# An antibody against the aromatic face of a DUF1905 domain

The antibody Fv covered a patch of strands and loops on a DUF1905 domain-containing protein from Propionibacteriales. Tryptophans and phenylalanines lay exposed there, bordered by charged residues and a glycine-rich loop.

Target: MEDFSFTAELWQWEAQTTSSWFFVSLPADLADDLRMEAGPPRGFGSIRVEVVIGSSVWKTSVFPSDGTFVLPVKKPVRVKEGIDPGDTVEVSVRPIDD

Starting design: VH: QVQLQQSGAELVRPGTSVKISCKASGYKFTPFMMGWVKQRPGHGLEWIGDIEPGKGITNYNEKFKGKATLTADTSSSTAYMQLSSLTSEDSAVYFCATVAPEWSYWGQGTTLTVSS VL: DIQMTQSSSSFSVSLGDRTTITCKASEDIFDEVAWFQQKPGNAPRLLISGAENDLTGVPSRFSGSGSGKDYTLSITSLQTEDVATYYCQQQDHYPLTFGGGTKLEIK

The two are predicted to dock like this:
Amino acid sequence: MEDFSFTAELWQWEAQTTSSWFFVSLPADLADDLRMEAGPPRGFGSIRVEVVIGSSVWKTSVFPSDGTFVLPVKKPVRVKEGIDPGDTVEVSVRPIDD
Amino acid sequence: QVQLQQSGAELVRPGTSVKISCKASGYKFTPFMMGWVKQRPGHGLEWIGDIEPGKGITNYNEKFKGKATLTADTSSSTAYMQLSSLTSEDSAVYFCATVAPEWSYWGQGTTLTVSS
Amino acid sequence: DIQMTQSSSSFSVSLGDRTTITCKASEDIFDEVAWFQQKPGNAPRLLISGAENDLTGVPSRFSGSGSGKDYTLSITSLQTEDVATYYCQQQDHYPLTFGGGTKLEIK
């Protein structure tokens, strides 16, 4: 299993006041590599991954978005790592087979 | 404010086709998949398929392959579902819904009645 | 295809009580489950994304739990506005599938 490392901006989904979703987007070239390493797509075309941001390590899914993938970054991770929308984040993802 | 506004109710004859629209507003349309769901009275919910609007990539439930055709027009932020060769079994309420990354927004539903 | 089974088609529960609604998948779905609330004449509303991932703006009395094949939606301190039909959905494999629904009523 190969780790895919990148930097990306943390962004908040634009659905004002009603949205709690925060994402990083994978670079398009890494998205292609990720598709090649992953098995058949899961629901909504997603890929299961293990993610590392700073000291946080967790399992989640990345979802197709306009030619690449978006990675949800949940609140406990954002608080622990002290990251907010607009910040550049170092991210590592590794596809997992389950 | 995210809103999915579906086209109005349809009363049609068997053997015809219908195209249901789902207009999105309040968010950036192209990065997010749009899903379609069928609900008949006394039945649960059935996933029809989904579409990646920017790329036009679709996934269909095999049950609906040949029945449903999903398209999107990014310039108008509108998703479409065409249902063909209509029968009474196609009479239902049809919903569009945003799927990843936000899974909570649904259209109001479009009632389709197929009657001779 | 992954089947989602909600074993109870309906419950009657007293106001203020706690209840749970269960959903069993025919295969491991790795927490890729969502829970929806639907009231008559309305579209479904997302309550829970991921087995235990609570959404902002959903009352705290709703919570999800489970793993593997077995998932639950818990409602504490039941309110009158919670009268609805509740559906689980697996999002792990295509075709996406819903449970048959569980109707929650007030005694």

All structures, and all verdicts on whether a replacement helped binding, came from computation, not experiment. Numbering is sequential along each chain. Antibody residues are marked heavy or light; unmarked residues are the target's.

## Heavy M to I at position 33

Heavy M33, in CDR-H1, rested against F44. Isoleucine left the prediction essentially unchanged and was not kept. It touched both F44 and P64, suggesting that either hydrophobic side chain could serve.

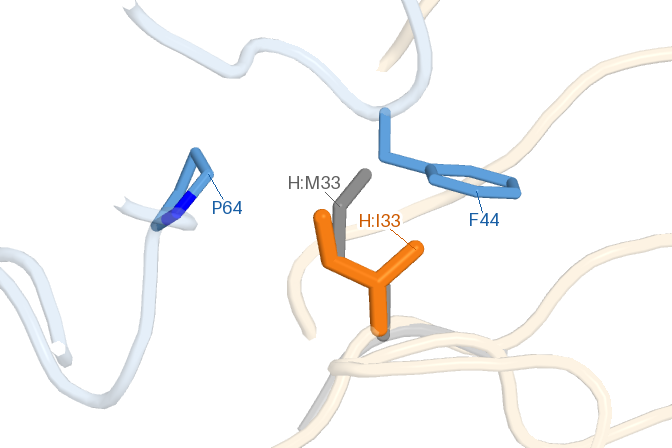
Heavy M to I at position 33 near F44 and P64, with the old side chain gray, the new one orange and target residues blue. Each close-up shows one of several predicted models, with close polar atoms joined by dashes; some don't hold up in repeat predictions, and the text doesn't count them.

## Heavy P to R at position 101

Heavy P101, in CDR-H3, lay against W13. Arginine was predicted to destabilize the complex and was dropped. The variant could not be placed reliably, but a long, charged side chain may have fitted poorly among the aromatic rings.

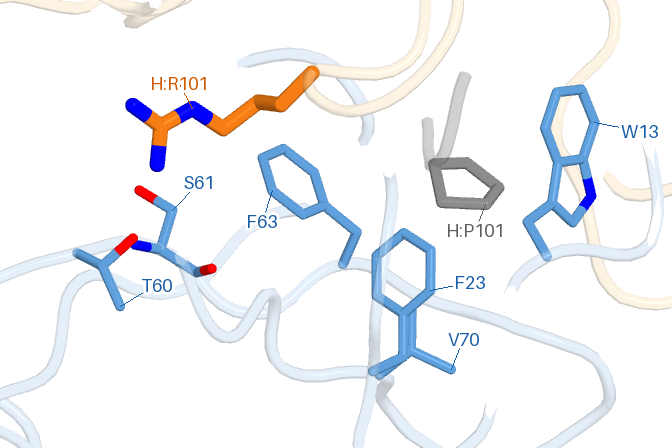
Heavy P to R at position 101, laid onto the earlier pose, near W13, F23 and F63.

## Heavy P to K at position 31

Heavy P31 made a backbone hydrogen bond to S65. With lysine, the modelled interface improved greatly, and this became the best design so far. Heavy K31 kept that bond, lay against W11 and W13, and formed a salt bridge with D66, which heavy K28 and T30 also engaged. Lysine probably suited an edge where aromatic rings adjoined an acid.

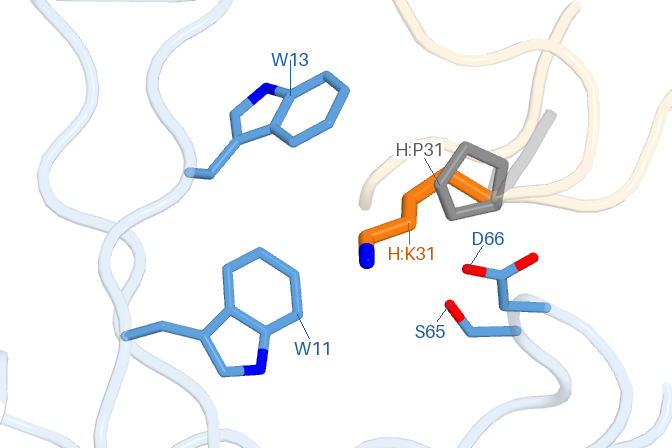
Heavy P to K at position 31, with W11, W13, S65 and D66.

## Light Y to I at position 94

Light Y94, in CDR-L3, lay along the loop from P41 to G45 and hydrogen-bonded to the backbone of F44 and G45. Isoleucine scored below the best design so far and was discarded. It touched only R42, apparently lacking the reach and hydroxyl to hold the loop.

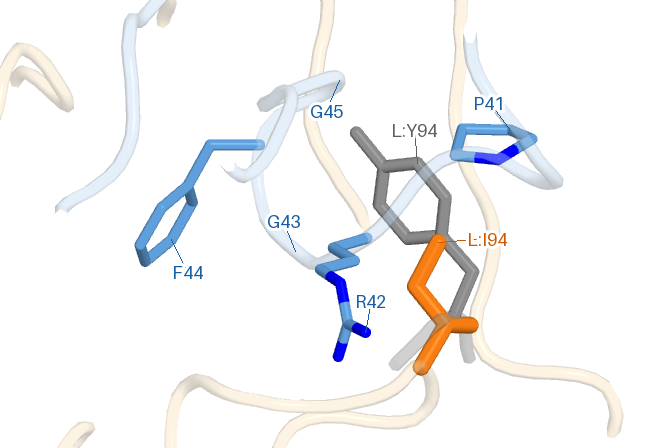
Light Y to I at position 94, beside the loop from P41 to G45.

## Heavy D to R at position 50 and E to D at position 102

Heavy D50 grazed F44, and heavy E102 grazed W21. The double variant was far less likely to bind, by the model, and was set aside. No trustworthy pose emerged, leaving both the cause and the responsible replacement unclear.

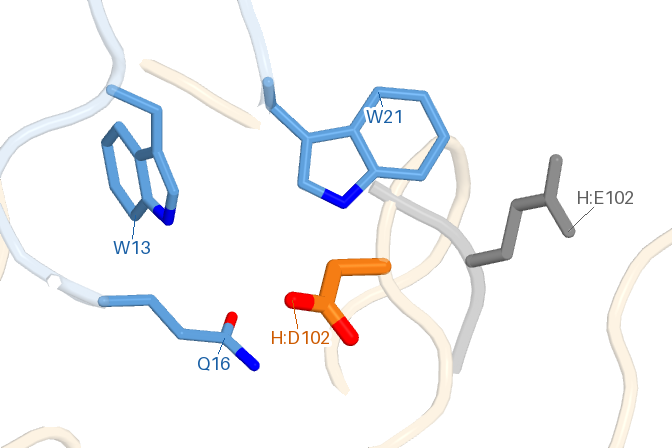
Heavy E to D at position 102, laid onto the earlier pose, near W13, Q16 and W21.

## Light E to D at position 52 and Q to N at position 91

Light E52 formed a salt bridge with K74, and light Q91 leaned on F44. Shortening both came out about level in the prediction, and neither change was kept. Light N91 still reached F44, while light D52 had no lasting contact, so the bridge seemed dispensable.

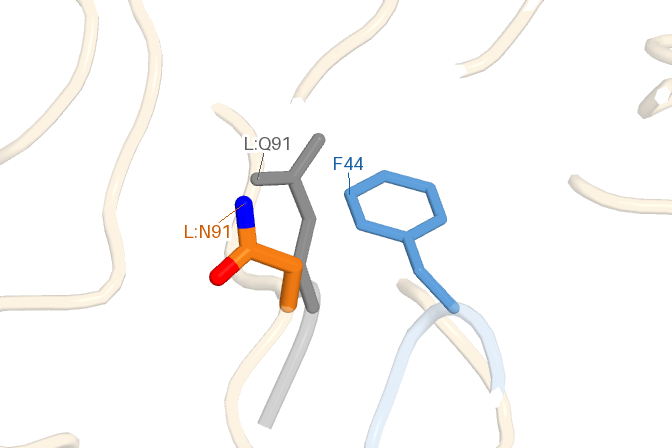
Light Q to N at position 91, next to F44.

## Light L to F at position 96

Light L96 sat against F44. Phenylalanine made the modelled interface deteriorate sharply, so leucine stayed. The ring touched G43 and F44, but light D92 lost its backbone bond with G43 and light Y94 left G45. The extra bulk probably displaced the loop.

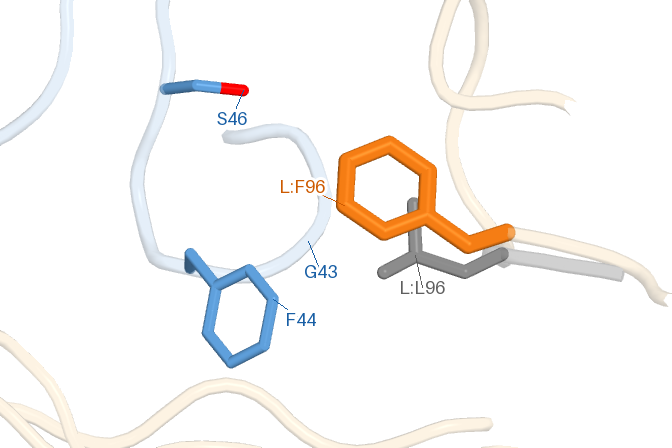
Light L to F at position 96, with the old binder laid onto the new pose, near G43, F44 and S46.

## Heavy I to P at position 57 and light L to E at position 96

Heavy I57 brushed R35, while light L96 contacted F44. The pair came out behind in the prediction and was dropped. Heavy P57 made no stable contact, and heavy E52 lost its salt bridge with R35. Light E96 still met F44, but the bond from light D92 to G43 disappeared again. A distorted CDR-H2 or a charge against the ring could have been responsible.

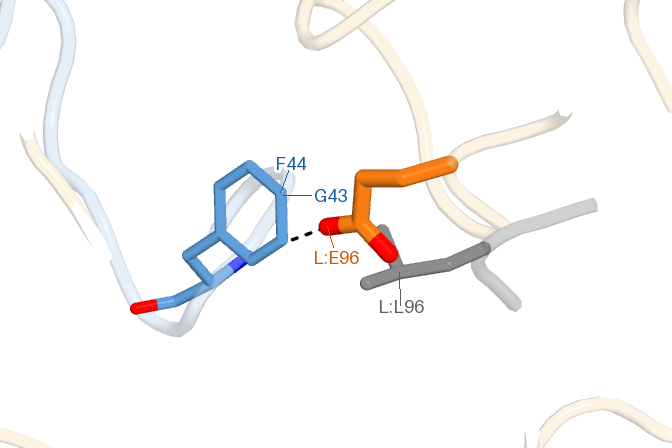
Light L to E at position 96, near G43 and F44.

## Heavy A to I at position 100 and P to T at position 101

Heavy A100 had no consistent partner, and heavy P101 now only skimmed F23. Together the replacements were predicted to stabilize the complex, and both were carried forward. Heavy I100 nestled against W13, W21 and F23; heavy T101 hydrogen-bonded to W21 and touched F23 and F63. These compact, branched side chains likely filled the aromatic patch better, though their contributions could not be separated.

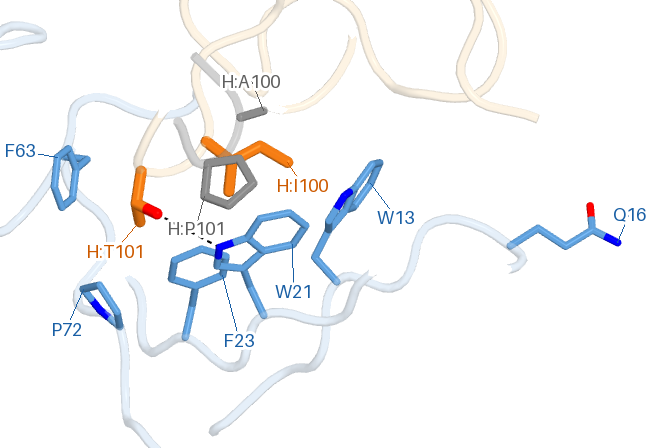
Heavy A to I at position 100 and P to T at position 101, among W13, W21, F23 and F63.

## Heavy Y to L at position 27

Heavy Y27 rested on W13. The leucine variant was less likely to bind, by the model, and was not retained. Leucine lost steady contact with the target, and heavy I100 slipped off W21. Meeting W13 seemed to require the longer, flat ring.

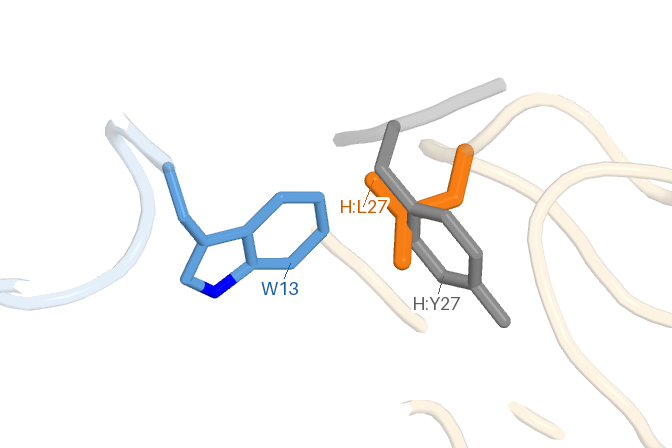
Heavy Y to L at position 27, beside W13.

## Light E to R at position 32

Light E32, in CDR-L1, formed a salt bridge with R48. Reversing the charge came out ahead in the prediction, giving a new best design so far. Light R32 only brushed F44, S46, S61 and F63, while heavy E102 gained contact with F44 and light E52 bonded to T60. The contacts did not clearly explain the gain.

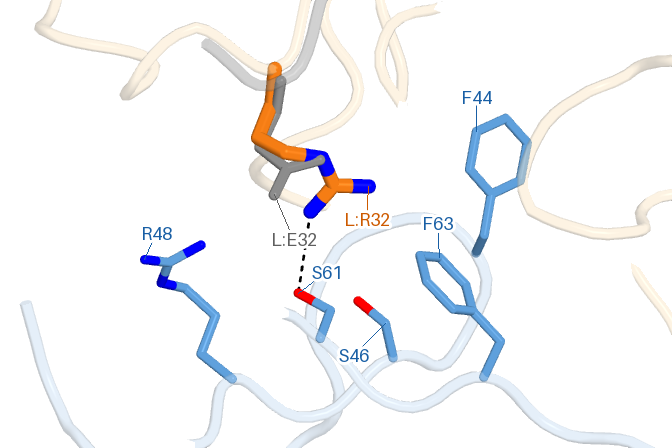
Light E to R at position 32, with F44, S46, R48, S61 and F63.

## Heavy K to G at position 31

Heavy K31 touched W11 and D66 and made backbone bonds to S65 and D66. Glycine scored below lysine, which stayed. Only the S65 bond survived, the same one proline had made, suggesting that lysine's advantage lay in engaging W11 and D66.

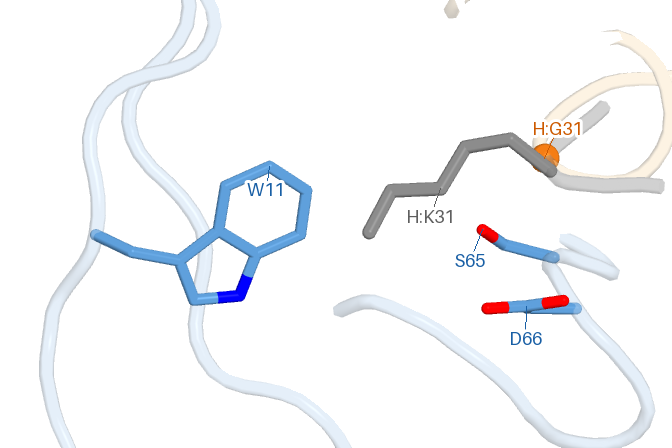
Heavy K to G at position 31, with W11, S65 and D66.

## Light F to Y at position 30

Light F30 lay against D98, the target's last residue. Tyrosine made no appreciable difference to the prediction and was not adopted. It left D98 and merely grazed R42, so the D98 contact probably mattered little.

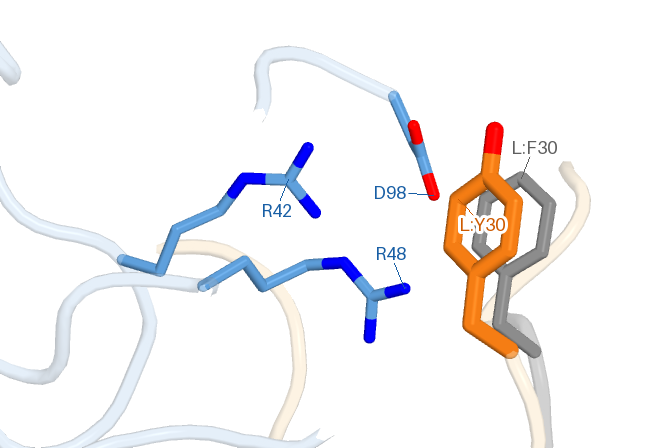
Light F to Y at position 30, near R42, R48 and D98.

## Light Q to I at position 91 and Y to F at position 94

Light Q91 touched F44, and light Y94 ran from P41 to G45, bonding to the backbone. The pair was predicted to destabilize the complex severely and was discarded. Light I91 still met F44, but light F94 touched only R42 and G43. As with isoleucine at light position 94, the hydrogen bonds vanished, implicating the hydroxyl, although light I91 may have shared the blame.

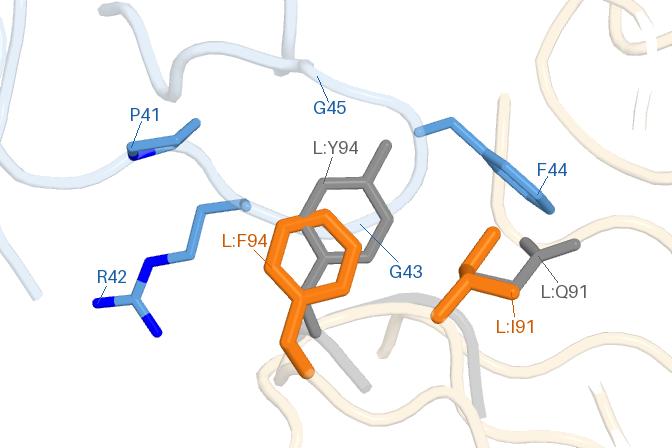
Light Q to I at position 91 and Y to F at position 94, along the loop from P41 to G45.

## Heavy E to V at position 102 and light F to H at position 30

Heavy E102 lay against F44, and light F30 against D98. The modelled interface improved, and both replacements were kept. Heavy V102 barely reached W21 and F44, light H30 stayed on D98, and heavy T101 and Y105 gained contacts with W21 and W13, respectively. Removing an acid near aromatic rings may have helped, or histidine may have suited D98; neither was tested alone.

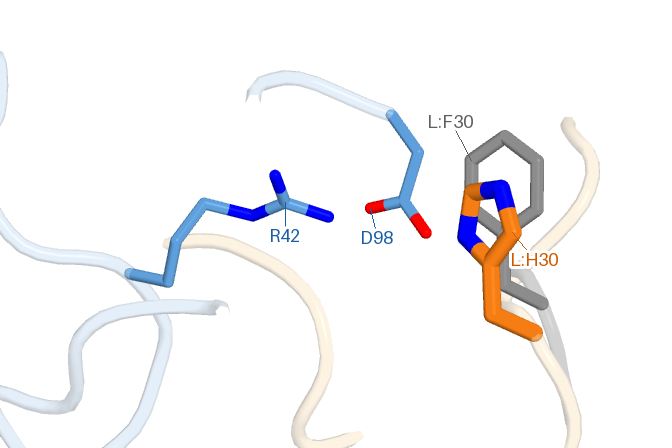
Light F to H at position 30, near R42 and D98.

## Light D to L at position 54

Light D54, in CDR-L2, formed a salt bridge with R78, touched F22 and bonded backbone to backbone with S20. Leucine came out behind in the prediction and was dropped. It held none of these contacts, suggesting that the charge pair had anchored this stretch.

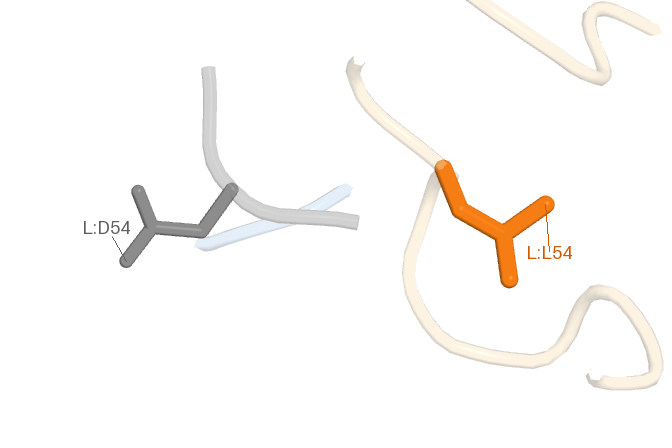
Light D to L at position 54, with the old binder laid onto the new pose and no target residue close enough to draw.

## The final design and what the target wants

The best design overall carried heavy K31, I100, T101 and V102 with light H30 and R32. It scored far above the start, with a confidently predicted interface.

Final design: VH: QVQLQQSGAELVRPGTSVKISCKASGYKFTKFMMGWVKQRPGHGLEWIGDIEPGKGITNYNEKFKGKATLTADTSSSTAYMQLSSLTSEDSAVYFCATVITVWSYWGQGTTLTVSS VL: DIQMTQSSSSFSVSLGDRTTITCKASEDIHDRVAWFQQKPGNAPRLLISGAENDLTGVPSRFSGSGSGKDYTLSITSLQTEDVATYYCQQQDHYPLTFGGGTKLEIK

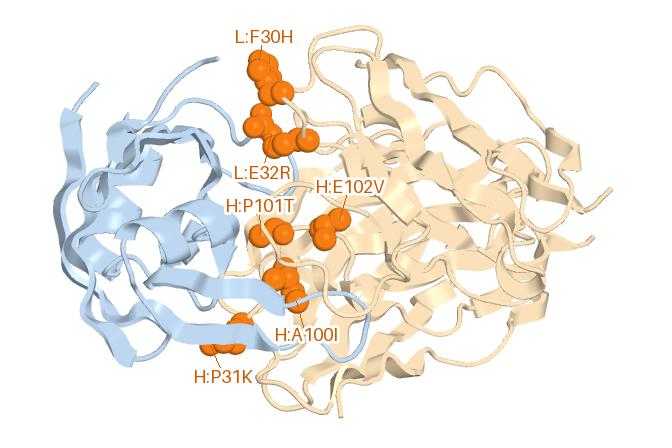
The whole final complex, with the target pale blue, the binder pale orange and side chains that differ from the start as orange spheres.

Across the aromatic face, the predictions favored a ring at heavy 27 against W13, and compact, branched residues at heavy 100 and 101 against W21, F23 and F63. At its edges, they favored lysine at heavy 31 beside W11 and D66, and aspartate at light 54 opposite R78. The loop around F44 was best served by tyrosine at light 94, with its hydroxyl, and leucine at light 96, while heavy 33 accepted methionine or isoleucine.

The predictions argued against arginine at heavy 101, extra bulk at light 96, and stripping away the side chains that reached W13, D66, R78 or the backbone of the F44 loop. Salt bridges were not equally valuable: the one to K74 appeared expendable, and arginine at light 32 was preferred to the glutamate that had paired with R48.